Researcher: The target is a deoxynucleoside kinase domain-containing protein from Lactobacillaceae, and the binder is an 88-residue minibinder.
Target sequence: MEIIELFGVPGSGKTKATLEMYRTFEESGKKCILLRENEYEKLPVLNRKKYMYRVFKFKNLGILFKLLFDNLFYRGVEYNNGNIKGRLKILLRQIMYLEIYSDIELKNNYDVLISDQGVIQELSGYLLENEKLYSWLDFFLKKIRKMKTGVKFVYLSQPINQVKVNISKRNRKTAEMDFFDESTLNKYLTDYNHILENIYVKNSDKNDFIKLNKLLNGGVS
Starting binder sequence: MSPSDFKEYIIEQAEKFAREQQKNGLSAPVAAVVAVVYVFSVNFSEEGNEDYVEEFLDDNFDLDDPDDFDGLWDFFLDILEDILELLR

Computed backbone of the complex, before any changes:
Amino acid sequence: MEIIELFGVPGSGKTKATLEMYRTFEESGKKCILLRENEYEKLPVLNRKKYMYRVFKFKNLGILFKLLFDNLFYRGVEYNNGNIKGRLKILLRQIMYLEIYSDIELKNNYDVLISDQGVIQELSGYLLENEKLYSWLDFFLKKIRKMKTGVKFVYLSQPINQVKVNISKRNRKTAEMDFFDESTLNKYLTDYNHILENIYVKNSDKNDFIKLNKLLNGGVS
Amino acid sequence: MSPSDFKEYIIEQAEKFAREQQKNGLSAPVAAVVAVVYVFSVNFSEEGNEDYVEEFLDDNFDLDDPDDFDGLWDFFLDILEDILELLR
Repeated sequence: MEIIELFGVPGSGKTKATLEMYRTFEESGKKCILLRENEYEKLPVLNRKKYMYRVFKFKNLGILFKLLFDNLFYRGVEYNNGNIKGRLKILLRQIMYLEIYSDIELKNNYDVLISDQGVIQELSGYLLENEKLYSWLDFFLKKIRKMKTGVKFVYLSQPINQVKVNISKRNRKTAEMDFFDESTLNKYLTDYNHILENIYVKNSDKNDFIKLNKLLNGGVS
Repeated sequence: MSPSDFKEYIIEQAEKFAREQQKNGLSAPVAAVVAVVYVFSVNFSEEGNEDYVEEFLDDNFDLDDPDDFDGLWDFFLDILEDILELLR
């Protein structure tokens, strides 16, 4: 099974790219499943419930202890908003991604798993607040690479001006950034883009990272 | 078993285990983390508990609701806070 995890700034087109990838693989005769619901079309989606409880299995004890001790007792970790509980929840969810990506039963039933958010996207949102969380990203990437599962990290790189245009066309006002003024939005997107570019550059010599300006069907790789 | 019954069971087992670890020389915060992680791992790793755990999740969390997706993590962290308070 191939596993494809997209990452990119909000407004880079991850959701539409996921749909286009899904359609392309299905047309080629591949059996595909999504990790998350697609807002544009109802497609087969993974039942994540059974993977959520697997976070607490004995095989994950070491990661659980590391996660809790580093974040409850680790000196020098600061949040501007002080959301230690929110950080812990995000890190716990990364263990769920490890359970999904290593599941043999899932690999036997599907050819491709596609996600418009995953380990890189979720951890990069917290890196905006605390650069010391880069060690957690490196930790989870190392774990994923040891699985020998063929996970590909697809970076949707778009100019910030195009991202702003894409956001302005959205018909929803549900995310915190949808209520930012122009100056705040520009700084938010610029900082986010800088973090994601840095993650891509640090991993660009690996065969599991792919940068794309436009999707699809492997036309730009 | 009801959600409050399961929570009370987990808290009881975690407090008992944490107090045993304090007798072995662990500080209250360390004993709490060790106890809660271990008790959760035992209950979620026990062969034959999978149907019970899934029923518990279905009864207490709307896992199809994106807004309730973190409810299990909140439950775990709330129990950890409760144990830390009990050992204070």
The structures and the binding effects discussed here are all computed; they may be plausible, but none has been measured.

Researcher: Trial 1 is V30Y/F76I. Binder V30, on helix 2, rests against target F69, and binder F76, on helix 4, sits against target F56 and L68. What happens?

Modeller: The variant scores far below the baseline, which stays as it is. Neither new side chain has a placement reliable enough to read. One possible reason is that isoleucine lacks the flat aromatic ring that F76 offers target F56, but the trial can't separate that from the much bulkier residue at 30.

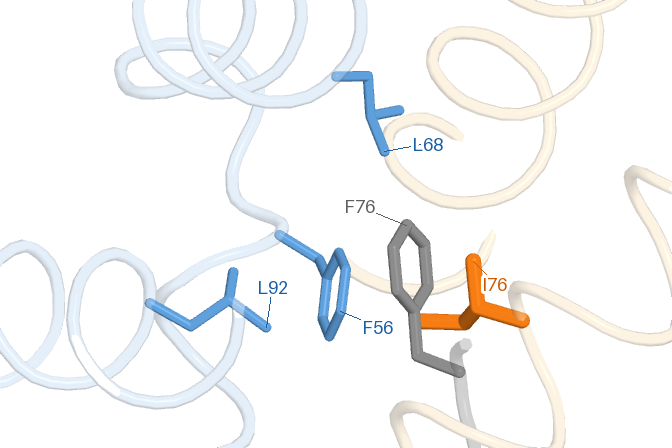
Close-up of F76I, with the old side chain in gray, the new one in orange and target residues F56, L68 and L92 in blue. The close-ups each come from a single predicted structure, whose polar contacts are dashed; the text counts only contacts that most of the models share.

Researcher: Trial 2 is S45M/F76L. Binder S45, near the end of helix 2, hydrogen-bonds through its side chain to the backbone of target F58 and also touches that residue. F76 has the same neighbors as before.

Modeller: Predicted binding is far weaker, and the baseline is unchanged. Again the model doesn't settle on a trustworthy pose, so there are no new contacts to interpret. Methionine can't make serine's side-chain hydrogen bond, which may contribute, as may the loss of the ring at 76.

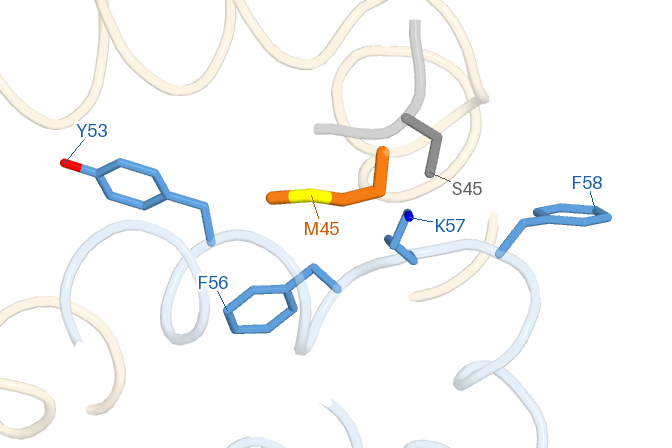
Close-up of S45M beside target residues Y53, F56, K57 and F58.

Researcher: Trial 3 moves to V33K/L57D. Binder V33, on helix 2, lies against target L68, F69 and F73; binder L57, on helix 3, covers target Y53.

Modeller: This pair is a poorer predicted binder than the baseline, so it isn't carried forward. K33 still lies along target L68, F69 and L72, but D57 finds no lasting partner. The whole pose shifts, and the binder loses S45's hydrogen bond and two salt bridges, E50 to target K57 and D58 to target K49. Placing charge where the target offers mostly greasy surface is a likely cause.

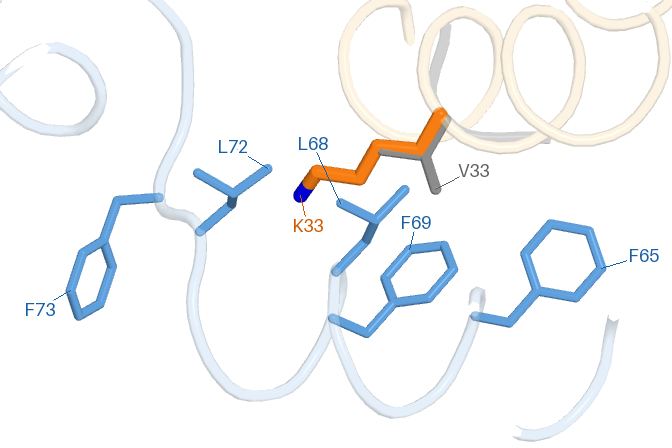
Close-up of V33K with target residues F65, L68, F69, L72 and F73.

Researcher: In trial 4, the substitutions are D74Y/L77M, both on helix 4. Binder D74 forms salt bridges with target K85 and K89, while binder L77 nestles against target K85 and L88.

Modeller: The combination is predicted to be strongly damaging, and the baseline holds. Y74 still leans on target K85 and M77 reaches target L72 and L88, so contact isn't absent. What disappears is the negative charge between two lysines, and that probably matters, though L77M may share the blame.

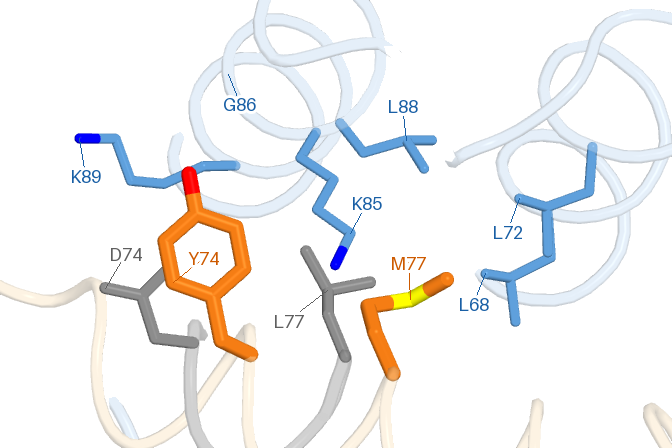
Close-up of D74Y and L77M with target residues L68, L72, K85, G86, L88 and K89.

Researcher: Trial 5 is F69L/F76K. Binder F69, in the loop before helix 4, touches target R48, M52, R93 and M96. F76 still faces target F56 and L68.

Modeller: It scores far below the baseline, which remains in place. No dependable pose emerges for either new residue. Lysine's charge is likely a poor match for the greasy surroundings of position 76, but the effect of F69L can't be judged from this pair.

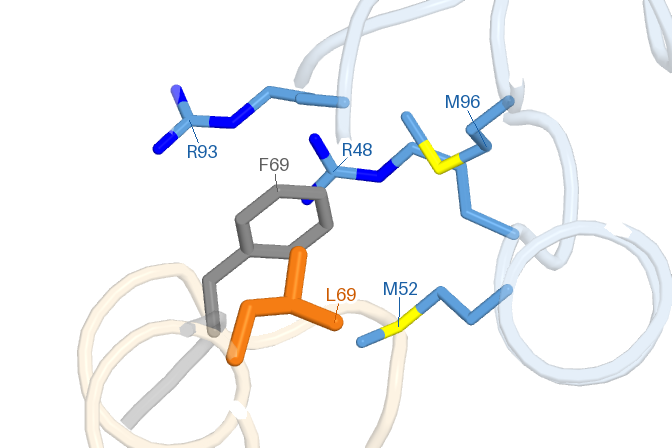
Close-up of F69L, the variant laid onto the earlier design's pose, with target residues R48, M52, R93 and M96.

Researcher: Trial 6 keeps position 69 in play with E50M/F69M. Binder E50, on helix 3, touches target Y53 and forms a salt bridge with target K57; F69 is as just described.

Modeller: Predicted binding is weaker, and the baseline stands. M50 keeps target Y53 but, being uncharged, can't pair with target K57, which is one likely cost. M69 holds target R48 and M52 and adds K49, but leaves R93 and M96. Elsewhere, S45 loses its hydrogen bond to the backbone of target F58.

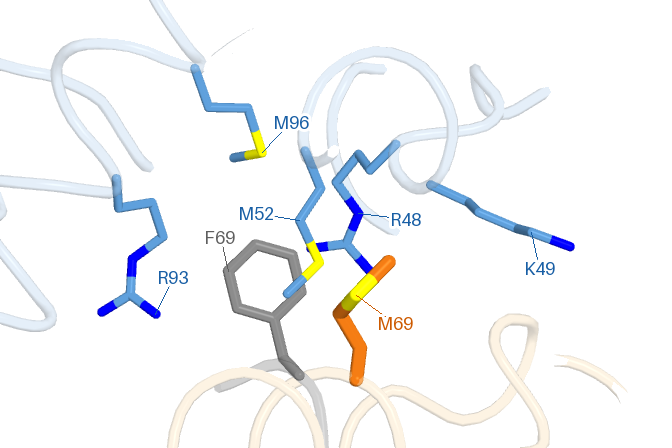
Close-up of F69M with target residues R48, K49, M52, R93 and M96.

Researcher: Trial 7 is S45Y/F76M. S45 is the small helix 2 residue bonded to the backbone of target F58, and F76 is the helix 4 phenylalanine against target F56 and L68.

Modeller: This one is expected to be a much weaker binder, so nothing changes in the baseline. The placement of both residues is too uncertain to describe. Tyrosine is far larger than serine and may not fit where S45 sits so close to the target, but F76M could be equally responsible.

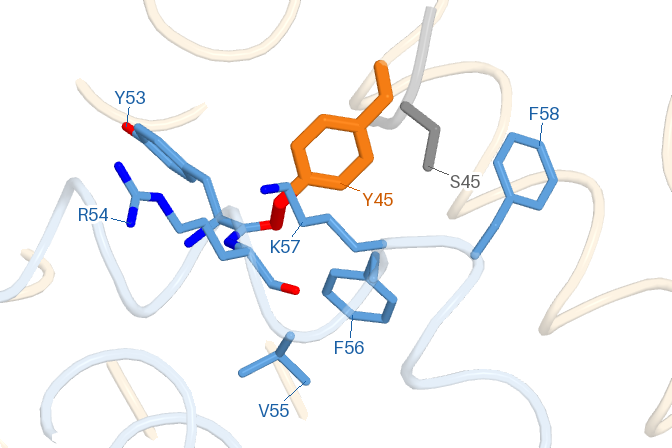
Close-up of S45Y with target residues Y53, R54, V55, F56, K57 and F58.

Researcher: Trial 8 pairs F44M with F69Y. Binder F44, on helix 2, touches target Y53 and F56, and F69 has its four partners, target R48, M52, R93 and M96.

Modeller: The result is roughly level with the baseline, which is kept. M44 retains target F56 but drops Y53; Y69 retains target R48 and M52 but drops R93 and M96. The contacts that remain are perhaps the ones that count, since losing the others costs little in the prediction.

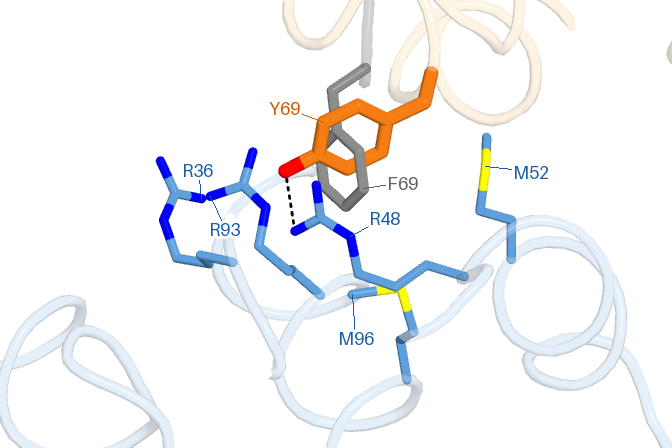
Close-up of F69Y with target residues R36, R48, M52, R93 and M96.

Researcher: Trial 9 is L57V/L63D. Binder L57 covers target Y53, and binder L63, in the loop after helix 3, rests on target K49 and M52.

Modeller: The pair scores above the baseline and becomes the new one. V57 touches both target M52 and Y53, while D63 only grazes target K49. Valine is smaller than leucine but still greasy, which plausibly suits those two neighbors. The trial doesn't show which substitution brings the gain.

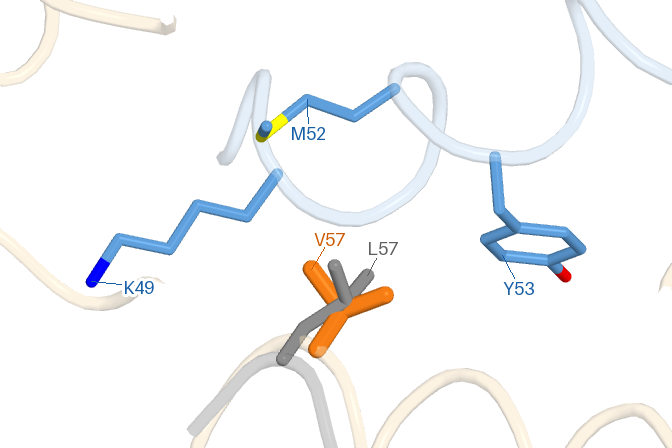
Close-up of L57V with target residues K49, M52 and Y53.

Researcher: On that baseline, trial 10 tries S41M/F69V. Binder S41, on helix 2, hydrogen-bonds through its side chain to the backbone of target F56 and touches target F58 and L61. F69 keeps its earlier contacts.

Modeller: There is little to separate it from the baseline, which stays. M41 gives up the hydrogen bond but still touches target F58 and L61, and V69 meets target R48, K49, M52 and M96. V42 and S45 both come away from target F58, while L77 gains target K89. Those losses look larger than the result suggests, so the contacts don't fully explain it.

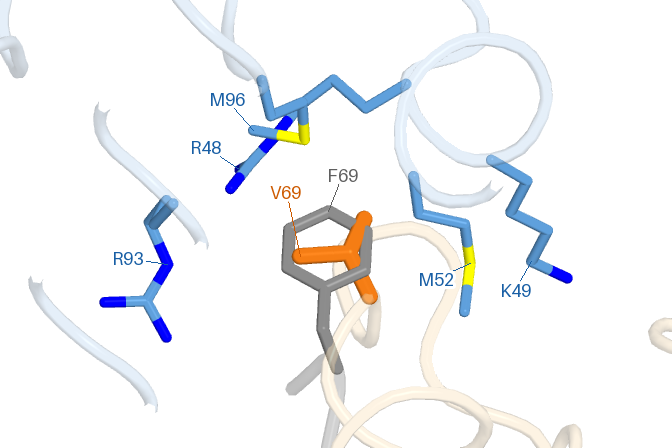
Close-up of F69V with target residues R48, K49, M52, R93 and M96.

Researcher: Trial 11 is P29K/W73Y. Binder P29, at the start of helix 2, touches target F73. Binder W73, on helix 4, is surrounded by target V55, F56, L92, R93 and M96.

Modeller: It is a better predicted binder and becomes the baseline. K29 stays on target F73 and its side chain hydrogen-bonds to the backbone of target L72. Y73 keeps most of the tryptophan's neighbors, adds target M52, and hydrogen-bonds to that residue's backbone. Polar groups that can bond to the target's backbone are a reasonable explanation, even though D67 and D74 each lose a salt bridge, with target R36 and K85 respectively.

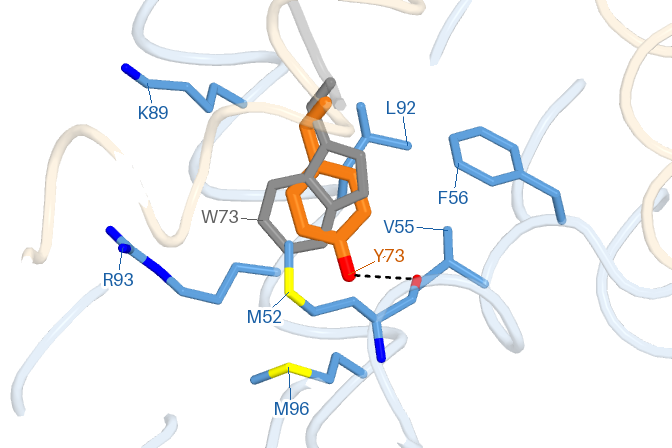
Close-up of W73Y with target residues M52, V55, F56, K89, L92, R93 and M96.

Researcher: Trial 12 is V42F/D63F. Binder V42, on helix 2, touches target F58; D63 now lies against target K49.

Modeller: Predicted binding is about equal, and the baseline is retained. F42 still touches target F58, and F63 covers target K49 and M52. D74 regains its salt bridge with target K85, but the backbone of binder F61 loses its hydrogen bond to target K49. These changes may simply offset one another.

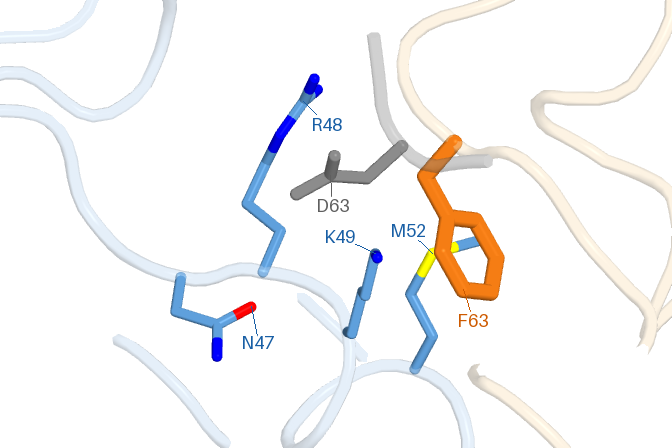
Close-up of D63F with target residues N47, R48, K49 and M52.

Researcher: Trial 13 goes to the later part of helix 4 with L80I/E81L. Both binder residues touch target Y79.

Modeller: The pair is predicted to be tolerated, with no real change, so the baseline stays. I80 turns to target L68, while L81 remains on target Y79. D74 regains its bridge to target K85, but E50 loses its own to K57. Greasy side chains can rest on a tyrosine as readily as glutamate can, which may be why little changes.

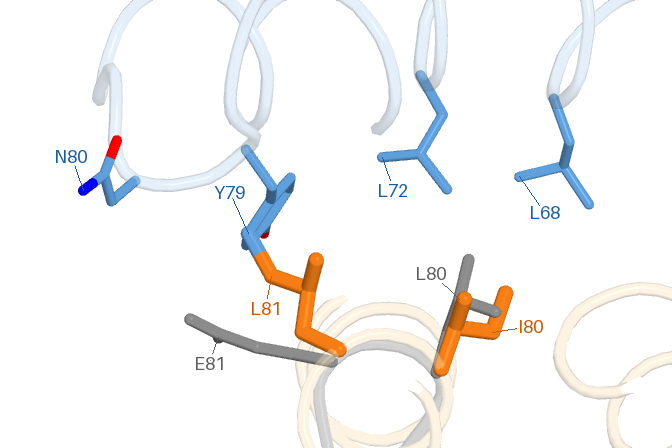
Close-up of L80I and E81L with target residues L68, L72, Y79 and N80.

Researcher: Trial 14 is D58E/F69V. Binder D58, on helix 3, hydrogen-bonds through its backbone to target K49, and F69 again touches target R48, M52, R93 and M96.

Modeller: It scores above the baseline and replaces it. E58 hydrogen-bonds through its side chain to target N47 and rests on target K49, whereas V69 has no steady contact with the target. Glutamate is longer than aspartate, so extra reach probably helps. The gain arrives despite the contacts lost at 69, but it belongs to the pair.

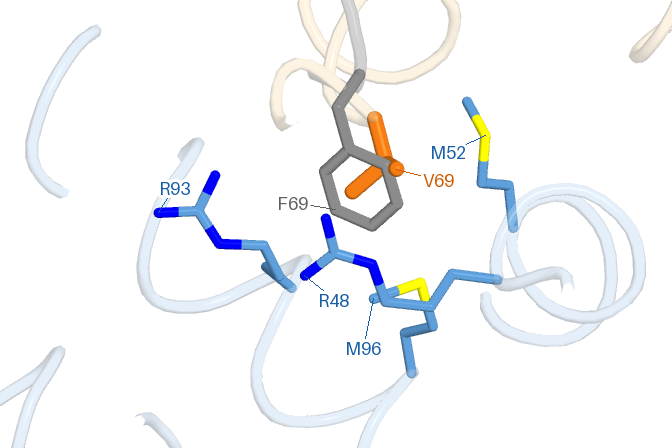
Close-up of F69V with target residues R48, M52, R93 and M96.

Researcher: Trial 15 is V30L/E81F. Binder V30 now touches target F69 and F73, and E81 rests on target Y79.

Modeller: Predicted binding is weaker, and the baseline stays. L30 keeps target F73 but loses F69; F81 leaves target Y79 for L72 and K85. Yet D74 regains its bridge to target K85 and S45 bonds to the backbone of target F56, so the contacts don't clearly account for the drop. Added bulk at either position may be the problem.

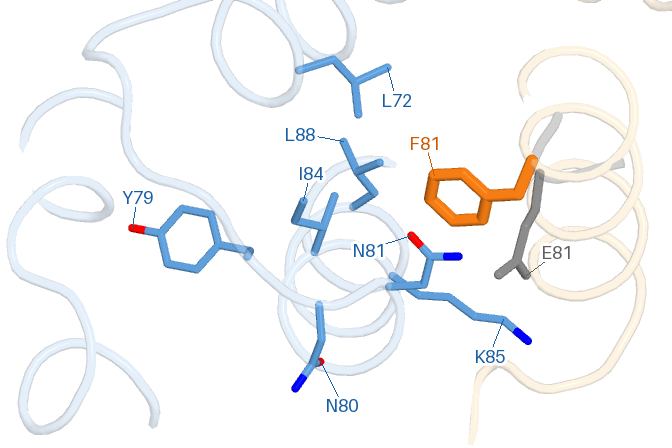
Close-up of E81F with target residues L72, Y79, N80, N81, I84, K85 and L88.

Researcher: Trial 16 is Y9L/V53I. Binder Y9, on helix 1, has no steady target contact; binder V53, on helix 3, touches target Y53.

Modeller: The score is nearly identical, and the baseline is kept. L9 remains away from the target and I53 still touches target Y53. The backbone of binder P66 gains a hydrogen bond to target R48. Valine and isoleucine are both greasy and close in size, so a small effect is unsurprising.

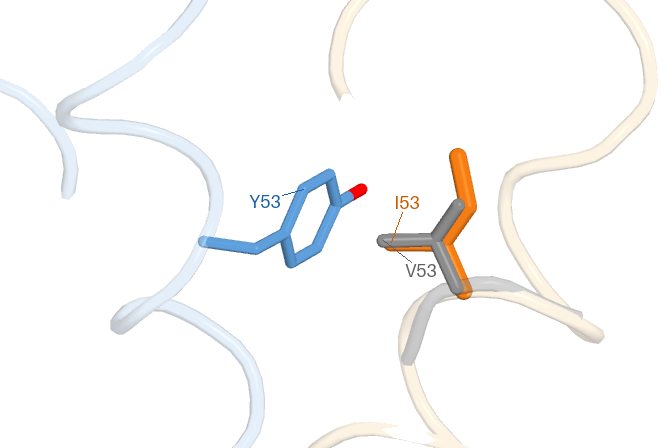
Close-up of V53I with target residue Y53.

Researcher: Trial 17 is I10L/D62G. Binder I10, on helix 1, makes no steady target contact, and D62, in the loop after helix 3, only brushes target K49.

Modeller: This too is about even with the baseline, which doesn't change. L10 stays clear of the target, and G62 makes only slight contact with target K49 and M52. V57 regains target Y53, and the backbone of D63 bonds to target K49. Neither original side chain does much at the interface, which probably explains the small effect.

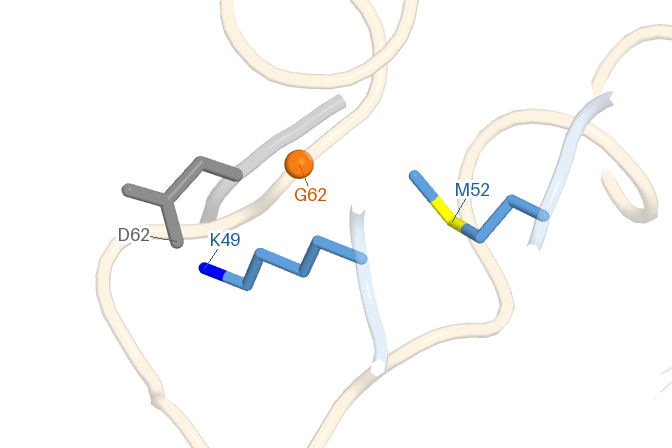
Close-up of D62G with target residues K49 and M52.

Researcher: Which design is the overall best?

Modeller: The one from trial 14, which carries L57V/L63D/P29K/W73Y/D58E/F69V. It is expected to be a far stronger binder than the starting design.
Final binder sequence: MSPSDFKEYIIEQAEKFAREQQKNGLSAKVAAVVAVVYVFSVNFSEEGNEDYVEEFVEDNFDDDDPDDVDGLYDFFLDILEDILELLR

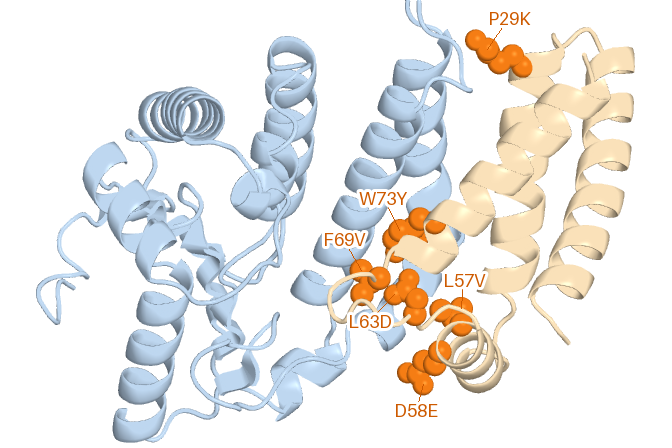
The whole final complex, with the target in pale blue, the binder in pale orange and the side chains that differ from the start as orange spheres.

Researcher: What does this target want from a binder?

Modeller: The predictions favor a greasy core with charged and polar groups around it. On binder helix 2, V30, V33 and V37 line target F65, L68, F69 and neighboring residues. Bulkier residues at 30 and lysine at 33 appear only in weaker combinations, so compact greasy side chains look safest there.

On helix 4, F76 sits among target F56, L68 and L92. Isoleucine, leucine, lysine and methionine all coincide with large predicted losses, always beside another substitution, so keeping phenylalanine is the cautious choice. Position 73 suits an aromatic residue that can also hydrogen-bond, as tyrosine does with the backbone of target M52. At 57, valine appears in a gain and aspartate in a loss, which points to a modest greasy residue.

The target's lysines call for acids: D74 by K89, D78 by K85, and E50 by K57. Replacing D74 or E50 goes with weaker predictions, though never alone. E58 adds a hydrogen bond to target N47, and K29 adds one to the backbone of target L72. S45 is best left small and polar, since methionine and tyrosine there both accompany large losses, with F76 changed each time.

Other positions are more forgiving. At 69, valine appears in a gain and tyrosine in a level result, so phenylalanine isn't essential; 63 accepts aspartate or phenylalanine. What to avoid, on these predictions, is charge in the greasy core, extra bulk at tight positions, and the loss of acids that face lysines.